# An antibody Fv against a Micromonospora cytoplasmic protein

The target was a cytoplasmic protein from Micromonospora. Its site centred on a helix near the N-terminus, with both ends of the chain, a loop and a strand close by.

Target sequence: MATFDEWLTAYDVVYRALPATSDLACPNCGHRTLRIVFTARPAAAEGYVSFWCDTCLEGIYVSRAPVPPGVTARSTDEPSEERNRGIPDYRLVT

Starting Fv: VH: QVQLVQSGAEVKKPGSSVKVSCKASGGTSSSLNIHWVRQAPGQGLEWIGRIFDLIGLLNYNQKFKGRATITADKSTSTAYMELSSLRSEDTAVYYCARLVLIETGFTYYWGQGTLVTVSS VL: QIQLTQSPSSLSASVGDRVTITCSASSSVNIVYWYQQKPGKAPKAWIYYTSRLQSGVPSRFSGSGSGTDYTLTISSLQPEDFATYYCQQSSRDSSTFGGGTKVEIK

The predicted pose of the binder on its target:
Amino acid sequence: MATFDEWLTAYDVVYRALPATSDLACPNCGHRTLRIVFTARPAAAEGYVSFWCDTCLEGIYVSRAPVPPGVTARSTDEPSEERNRGIPDYRLVT
Amino acid sequence: QVQLVQSGAEVKKPGSSVKVSCKASGGTSSSLNIHWVRQAPGQGLEWIGRIFDLIGLLNYNQKFKGRATITADKSTSTAYMELSSLRSEDTAVYYCARLVLIETGFTYYWGQGTLVTVSS
Amino acid sequence: QIQLTQSPSSLSASVGDRVTITCSASSSVNIVYWYQQKPGKAPKAWIYYTSRLQSGVPSRFSGSGSGTDYTLTISSLQPEDFATYYCQQSSRDSSTFGGGTKVEIK
């Protein structure tokens, strides 16, 4: 339903607010259930991002993004079940 | 509030290049998610490409791949589109557009347009 | 690349007429945007998310559709609606515009 460009715009808004939480409506369904998880190598300035809505289970994946100051990224050194805890199998928007 | 201001009109000879600028101001975003679109006289809208500098995203219409170069300078909040090997068919108004989230949803804000005339 | 075909390319109608503009995609798309453009001006966002009116757009405008077939309707044409209307789709890799529909007052 929502376009990739709309999801990117939502990501930008959420990203700029971090580490503060955002009360932004999902670009697709309008529910306020957006979730964001950064994963990076220890001490890396960049990582990858899962960004999705817990209600409609749509979202995007950003393969390389700066980790904002004050945000704790999950470590790529953790087992996959720890890295992926709480991240559903959401549909990637194209 | 949200504003996109483009560089002025240009007259170019065939075979040369043009670089159009688009300065963004206002809104909630520091990132540049800028689309470039052109419109030849009496014709419709044609998408050239897009940059989203926060994640390094860069896409081109295949028609312009190899001739169009889109860049951004975050320090000046300015995006650029350069078109090389100009032909008379490239005579058009060139627009930049930015998708912005507002209270009522997502909307594109458009620059005022830049007329590029290619003539011998 | 997804092509958008608008129909008609132009039309002439009287004030008060119902006007329908169609936008057909070469393959299924999720949503369509609509723009209004007046001569010498940049396009204005008009309808987003297939059917939602941008702020300030009169309620005589409506949008509908899904899959490959989308419409913009003006229920009662007014003099200020003289313009060219474009549909657009956008995806991760590209964006496409329809060819436009010019609406003229008879």

Every complex described here was modelled, and every binding outcome was predicted from those models rather than measured. Binder residues are marked HC (heavy chain) or LC (light chain), and unmarked residues belong to the target. Numbering runs sequentially along each chain.

In the starting design, D5 formed a salt bridge with HC R50 and hydrogen bonds with HC N33, HC H35 and HC Y108. CDR-H1 also reached D12, CDR-H2 lay along the helix from L8 to Y15, and CDR-H3 covered E6 and T9. The light chain met the target's two termini.

## The helix and the C-terminal tail

The mutant HC N33L/LC S91N was predicted to bind more tightly than the start. HC L33 gave up the asparagine's hydrogen bond to D5 and packed against D5 and L8, while LC 91 only grazed F4 and T94 in either form. Since D5 had other polar partners, trading one for nonpolar contact may have been favorable, although neither mutation was tested alone. The mutant became the working design.

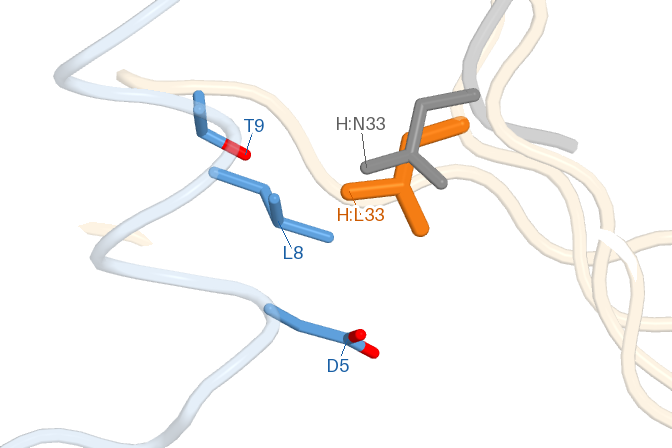
HC N33L beside D5, L8 and T9, with the old side chain in gray, the new one in orange and target residues in blue. Throughout, dashed lines are the polar contacts of just the one model drawn; the text counts only contacts that most of the models share.

With HC L101H/F106L, predicted binding was far weaker, and the working design stood. HC H101 kept the contact with L24 and added T9 and V13, but HC L106 reached only E6, where phenylalanine had also covered T9 and P27. The cost could have come from that lost coverage, from placing a polar imidazole among largely nonpolar neighbours, or from both.

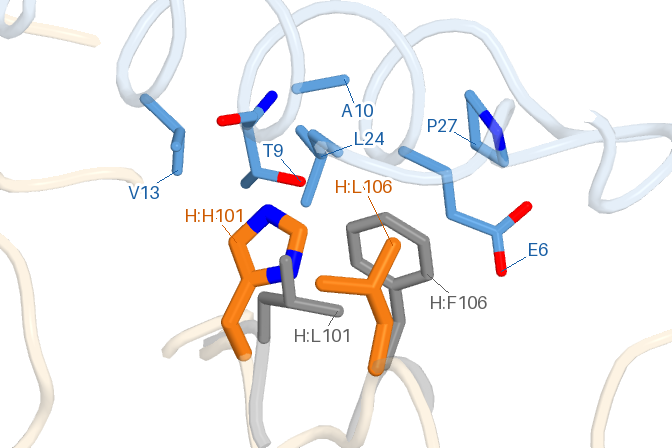
HC L101H/F106L with E6, T9, V13, L24 and P27.

LC R92L was predicted to bind much more weakly and was set aside. Leucine lay against F4 and T94 just as arginine had, so the packing partners did not explain the loss. T94 ended the target chain, and a positive charge may have suited the neighbourhood of its terminal carboxylate.

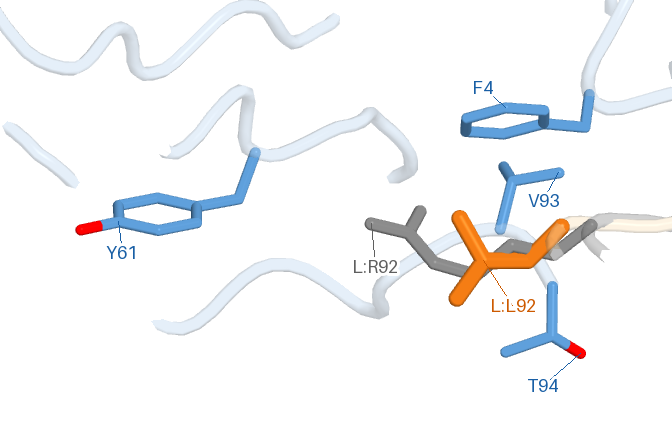
LC R92L among F4, Y61, V93 and T94.

## Around D5 and E6

HC S30D/R50I gave far weaker predicted binding, and neither mutation was kept. HC S30 had hydrogen-bonded to R16, whereas aspartate found no lasting partner. Isoleucine at HC 50 lost the salt bridge and scarcely reached D5. HC L33 also lost its packing against D5, although LC I31 gained contact with M1. Leaving the enclosed carboxylate without a countercharge was a plausible cause, but the two mutations were not separated.

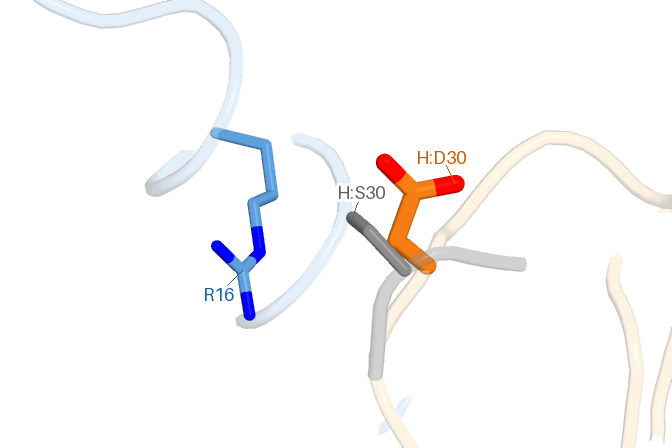
HC S30D next to R16.

The single mutant HC L99D was also predicted to bind far more weakly and was dropped. Leucine had rested against D5 and E6. The mutant could not be placed reliably on the target, so its contacts were unknown, but a new carboxylate beside two acidic side chains would be expected to repel them.

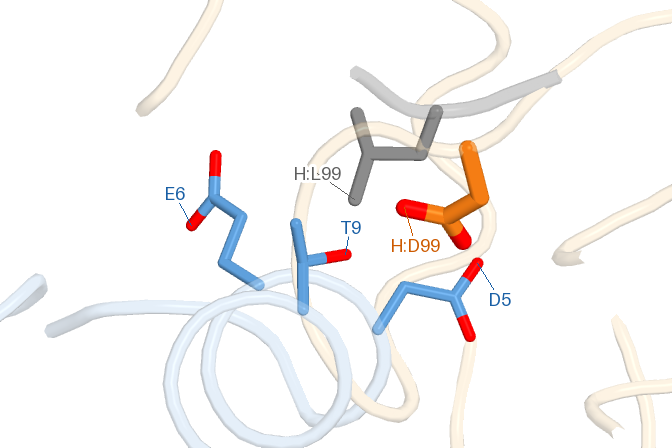
HC L99D laid onto the working design's pose, with D5, E6 and T9.

For HC R50K/F106L, the prediction was much weaker binding, which left the working design unchanged. Lysine preserved the salt bridge to D5, and HC L106 touched E6 and T9 but not P27. Elsewhere, HC F52 lost contact with D12 and LC Y49 lost a hydrogen bond to the P27 backbone, while HC I55 gained L8. Leucine at HC 106 had now appeared in two unfavorable mutants, which made it suspect. Lysine may also have contributed, since it lacks arginine's broad array of hydrogen-bond donors.

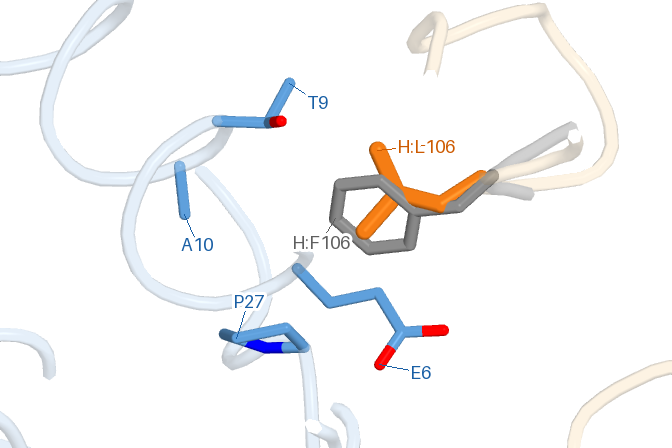
HC F106L with E6, T9, A10 and P27.

HC L33N/LC R92E was predicted to bind far more weakly and was not carried forward. The restored asparagine only skimmed D5, L8 and T9, where leucine had packed against D5 and L8. Glutamate at LC 92 still lay against F4 and T94. The result was consistent with a preference for leucine at HC 33 and a positive charge at LC 92, without showing how much each mattered.

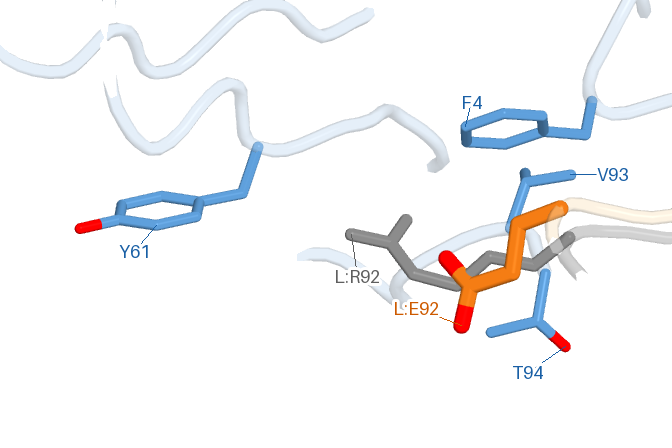
LC R92E among F4, Y61, V93 and T94.

## The surface under CDR-H2 and CDR-H3

HC L58I/F106N was predicted to bind more tightly, and both mutations entered the working design. HC 58 had no persistent contact with the target before or after. HC N106 gave up P27 but stayed against E6 and formed a hydrogen bond with T9. Around them, HC L57 gained packing against F4 and HC L99 against T9, while LC Y49 lost A2. An amide able to pair with the threonine hydroxyl may have suited this spot better than phenylalanine or leucine, though an indirect effect of HC I58 remained possible.

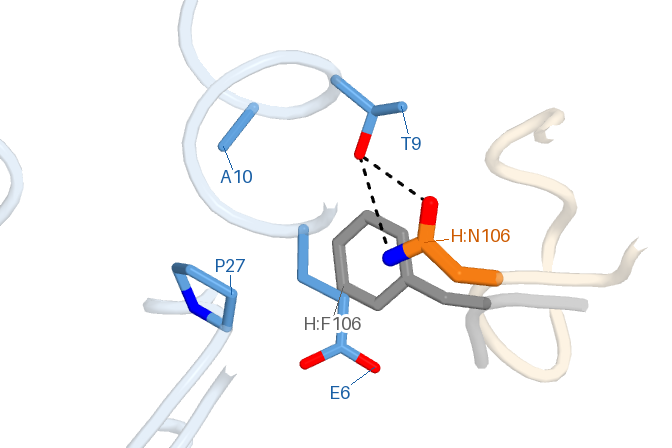
HC F106N with E6, T9, A10 and P27.

Predicted binding weakened sharply with HC I55Y, so isoleucine stayed. It had sat against Y11 and V62, where the helix met the strand. No dependable arrangement of the mutant complex emerged, leaving it a conjecture that tyrosine was too long for this nonpolar niche.

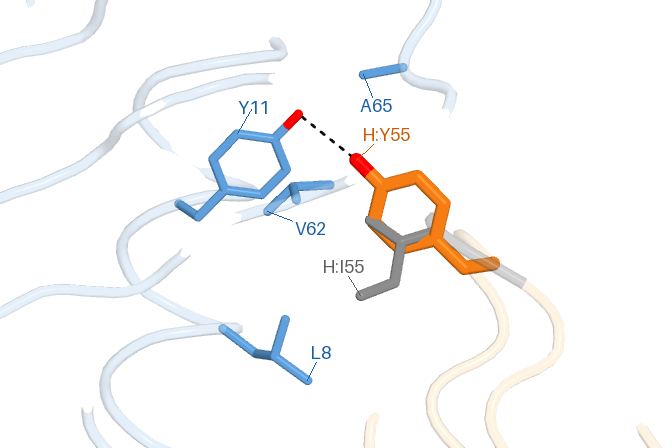
HC I55Y near L8, Y11, V62 and A65.

The mutant HC N106F/T107F was predicted to bind more weakly and was passed over. HC F106 regained P27 and replaced the hydrogen bond to T9 with packing, while HC L99 lost its own contact with T9. Neither residue at HC 107 engaged the target steadily. This again suggested that asparagine suited HC 106, although a second mutation again clouded the comparison.

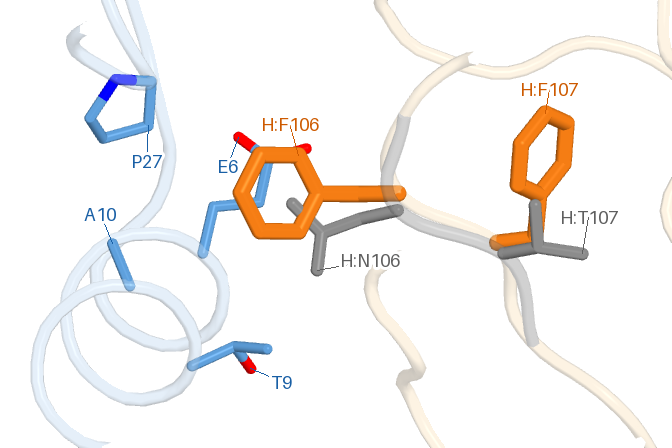
HC N106F/T107F with E6, T9, A10 and P27.

## The target's N-terminus and the CDR-H1 edge

LC I31S led to tighter predicted binding and joined the working design. Isoleucine had packed against T3, whereas serine only brushed M1 and T3. The new contacts arose nearby: LC N30 formed a backbone-to-backbone hydrogen bond with M1, LC Y33 packed against E6, and LC Y49 exchanged contact with E6 for M1. Removing a branched side chain probably let the target's N-terminus settle against the light chain.

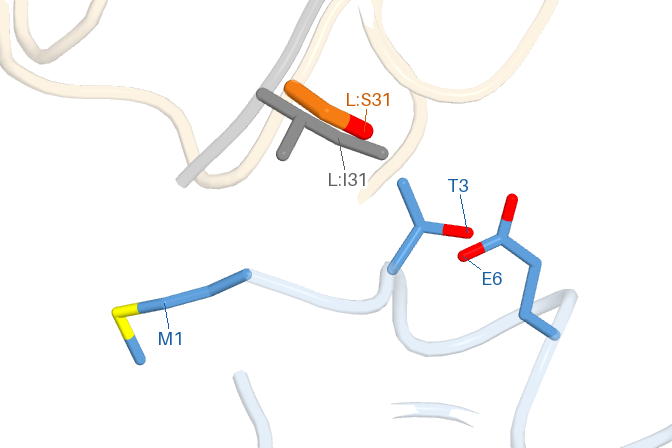
LC I31S beside M1, T3 and E6.

LC S31Q/Y49M was predicted to bind about as tightly as the working design, which was retained. Glutamine packed against T3 and hydrogen-bonded to E6 and the M1 backbone, and LC Y33 gained a hydrogen bond to T3. Methionine kept the contact with A2 but lost the tyrosine's packing against M1 and its hydrogen bond to the N28 backbone. Gains and losses may have cancelled, or each may have been worth little.

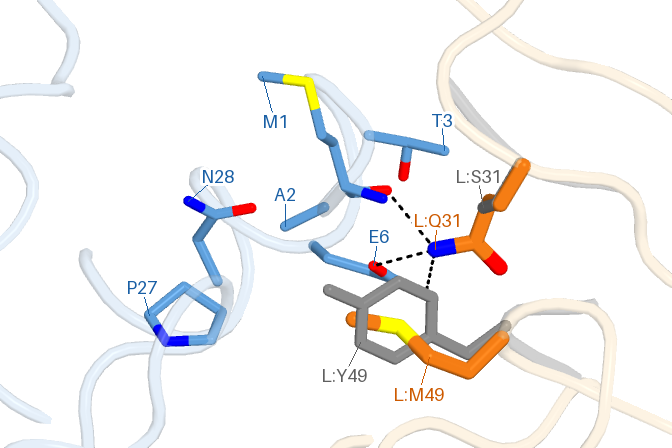
LC S31Q/Y49M with M1, A2, T3, E6, P27 and N28.

Much weaker binding was predicted for HC H35Y/LC N30F, and it was set aside. HC Y35 still hydrogen-bonded to D5 and now pressed against it too. LC F30 packed against M1 and V93 but lacked the asparagine's hydrogen bonds to the backbones of M1, A2 and T94. Heavy-chain contacts shifted along the helix, with gains at E6 and A10, losses at F4 and R16, and Y11 passing from HC L54 to HC F52. Crowding at D5 or lost hydrogen bonding at the termini could each have been responsible.

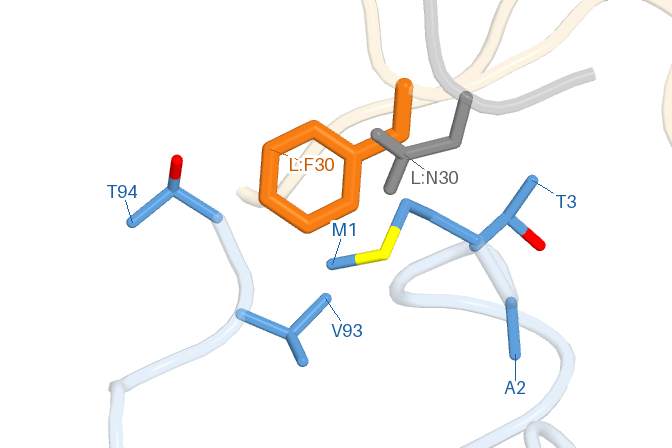
LC N30F with M1, A2, T3, V93 and T94.

HC S30I/LC Y49R left predicted binding essentially unchanged and was not adopted. HC I30 packed against R16 instead of hydrogen-bonding to it, and HC S29 and HC S31 lost their bonds to R16 as well. LC R49 kept M1 and A2, added a salt bridge to E6, and bonded to the backbone of P27 in place of N28. The new charge pair may have offset the losses at R16.

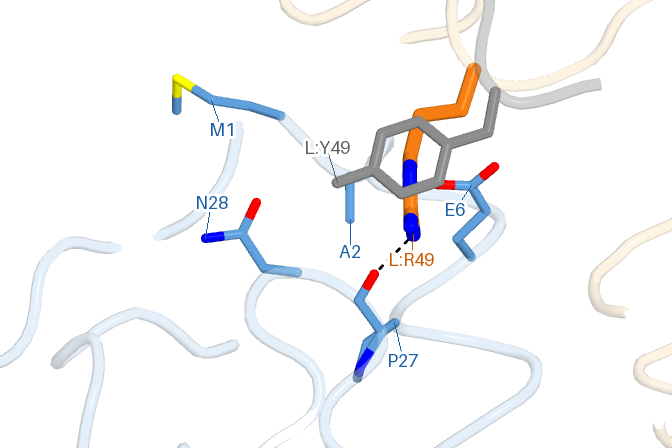
LC Y49R with M1, A2, E6, P27 and N28.

HC L33Y was predicted to bind far more weakly, and leucine was retained. Tyrosine kept the packing against D5 and L8, reached T9 and hydrogen-bonded to D5, while other binder residues gained contacts with V13 and T3. These contacts did not account for the result. The large ring may have strained the fit beside the helix.

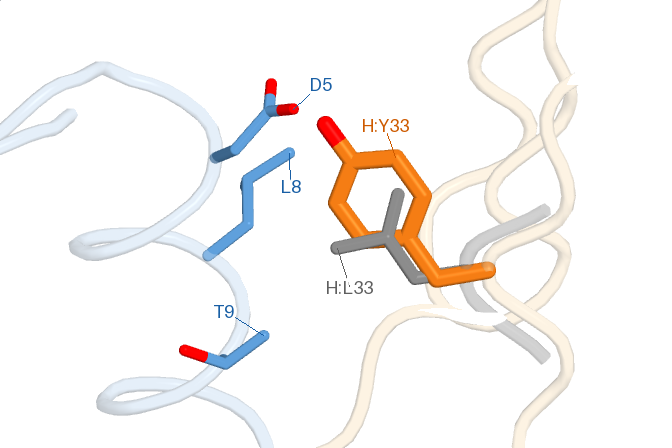
HC L33Y beside D5, L8 and T9.

## The interface as a whole

The best design overall carried HC N33L/L58I/F106N and LC I31S/S91N. It was predicted to bind far more tightly than the start, and its interface was modelled with confidence.

Final Fv: VH: QVQLVQSGAEVKKPGSSVKVSCKASGGTSSSLLIHWVRQAPGQGLEWIGRIFDLIGLINYNQKFKGRATITADKSTSTAYMELSSLRSEDTAVYYCARLVLIETGNTYYWGQGTLVTVSS VL: QIQLTQSPSSLSASVGDRVTITCSASSSVNSVYWYQQKPGKAPKAWIYYTSRLQSGVPSRFSGSGSGTDYTLTISSLQPEDFATYYCQQSNRDSSTFGGGTKVEIK

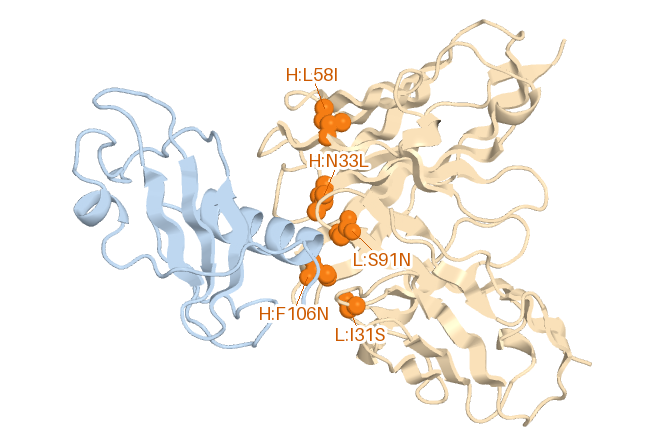
The whole final complex, with the target in pale blue, the binder in pale orange and side chains that differ from the start as orange spheres.

The predictions favored a binder that surrounded D5 with polar partners, namely HC R50, HC H35, HC Y108 and LC S90, and flanked them with leucines at HC 33 and HC 99. Nonpolar side chains at HC 52, HC 54, HC 55 and HC 101 covered the helix and its neighbours, while the CDR-H1 serines bonded to D12 and R16. Designs with asparagine at HC 106, facing T9, were preferred. At the termini, the favored arrangement had a hydrogen-bonding asparagine at LC 30, serine rather than isoleucine at LC 31, and arginine at LC 92, which bonded to the V93 backbone in the final model. LC 49 and HC 30 appeared more tolerant, though only in paired mutations.

The predictions argued most directly against an acid at HC 99, tyrosine at HC 33 or HC 55, and leucine in place of LC R92. Paired mutations also cautioned against replacing HC R50, enlarging HC H35 or LC N30, and placing histidine at HC 101, leucine at HC 106 or an acid at HC 30 or LC 92. On this target, suitable size and charge were better guides to predicted binding than added contacts.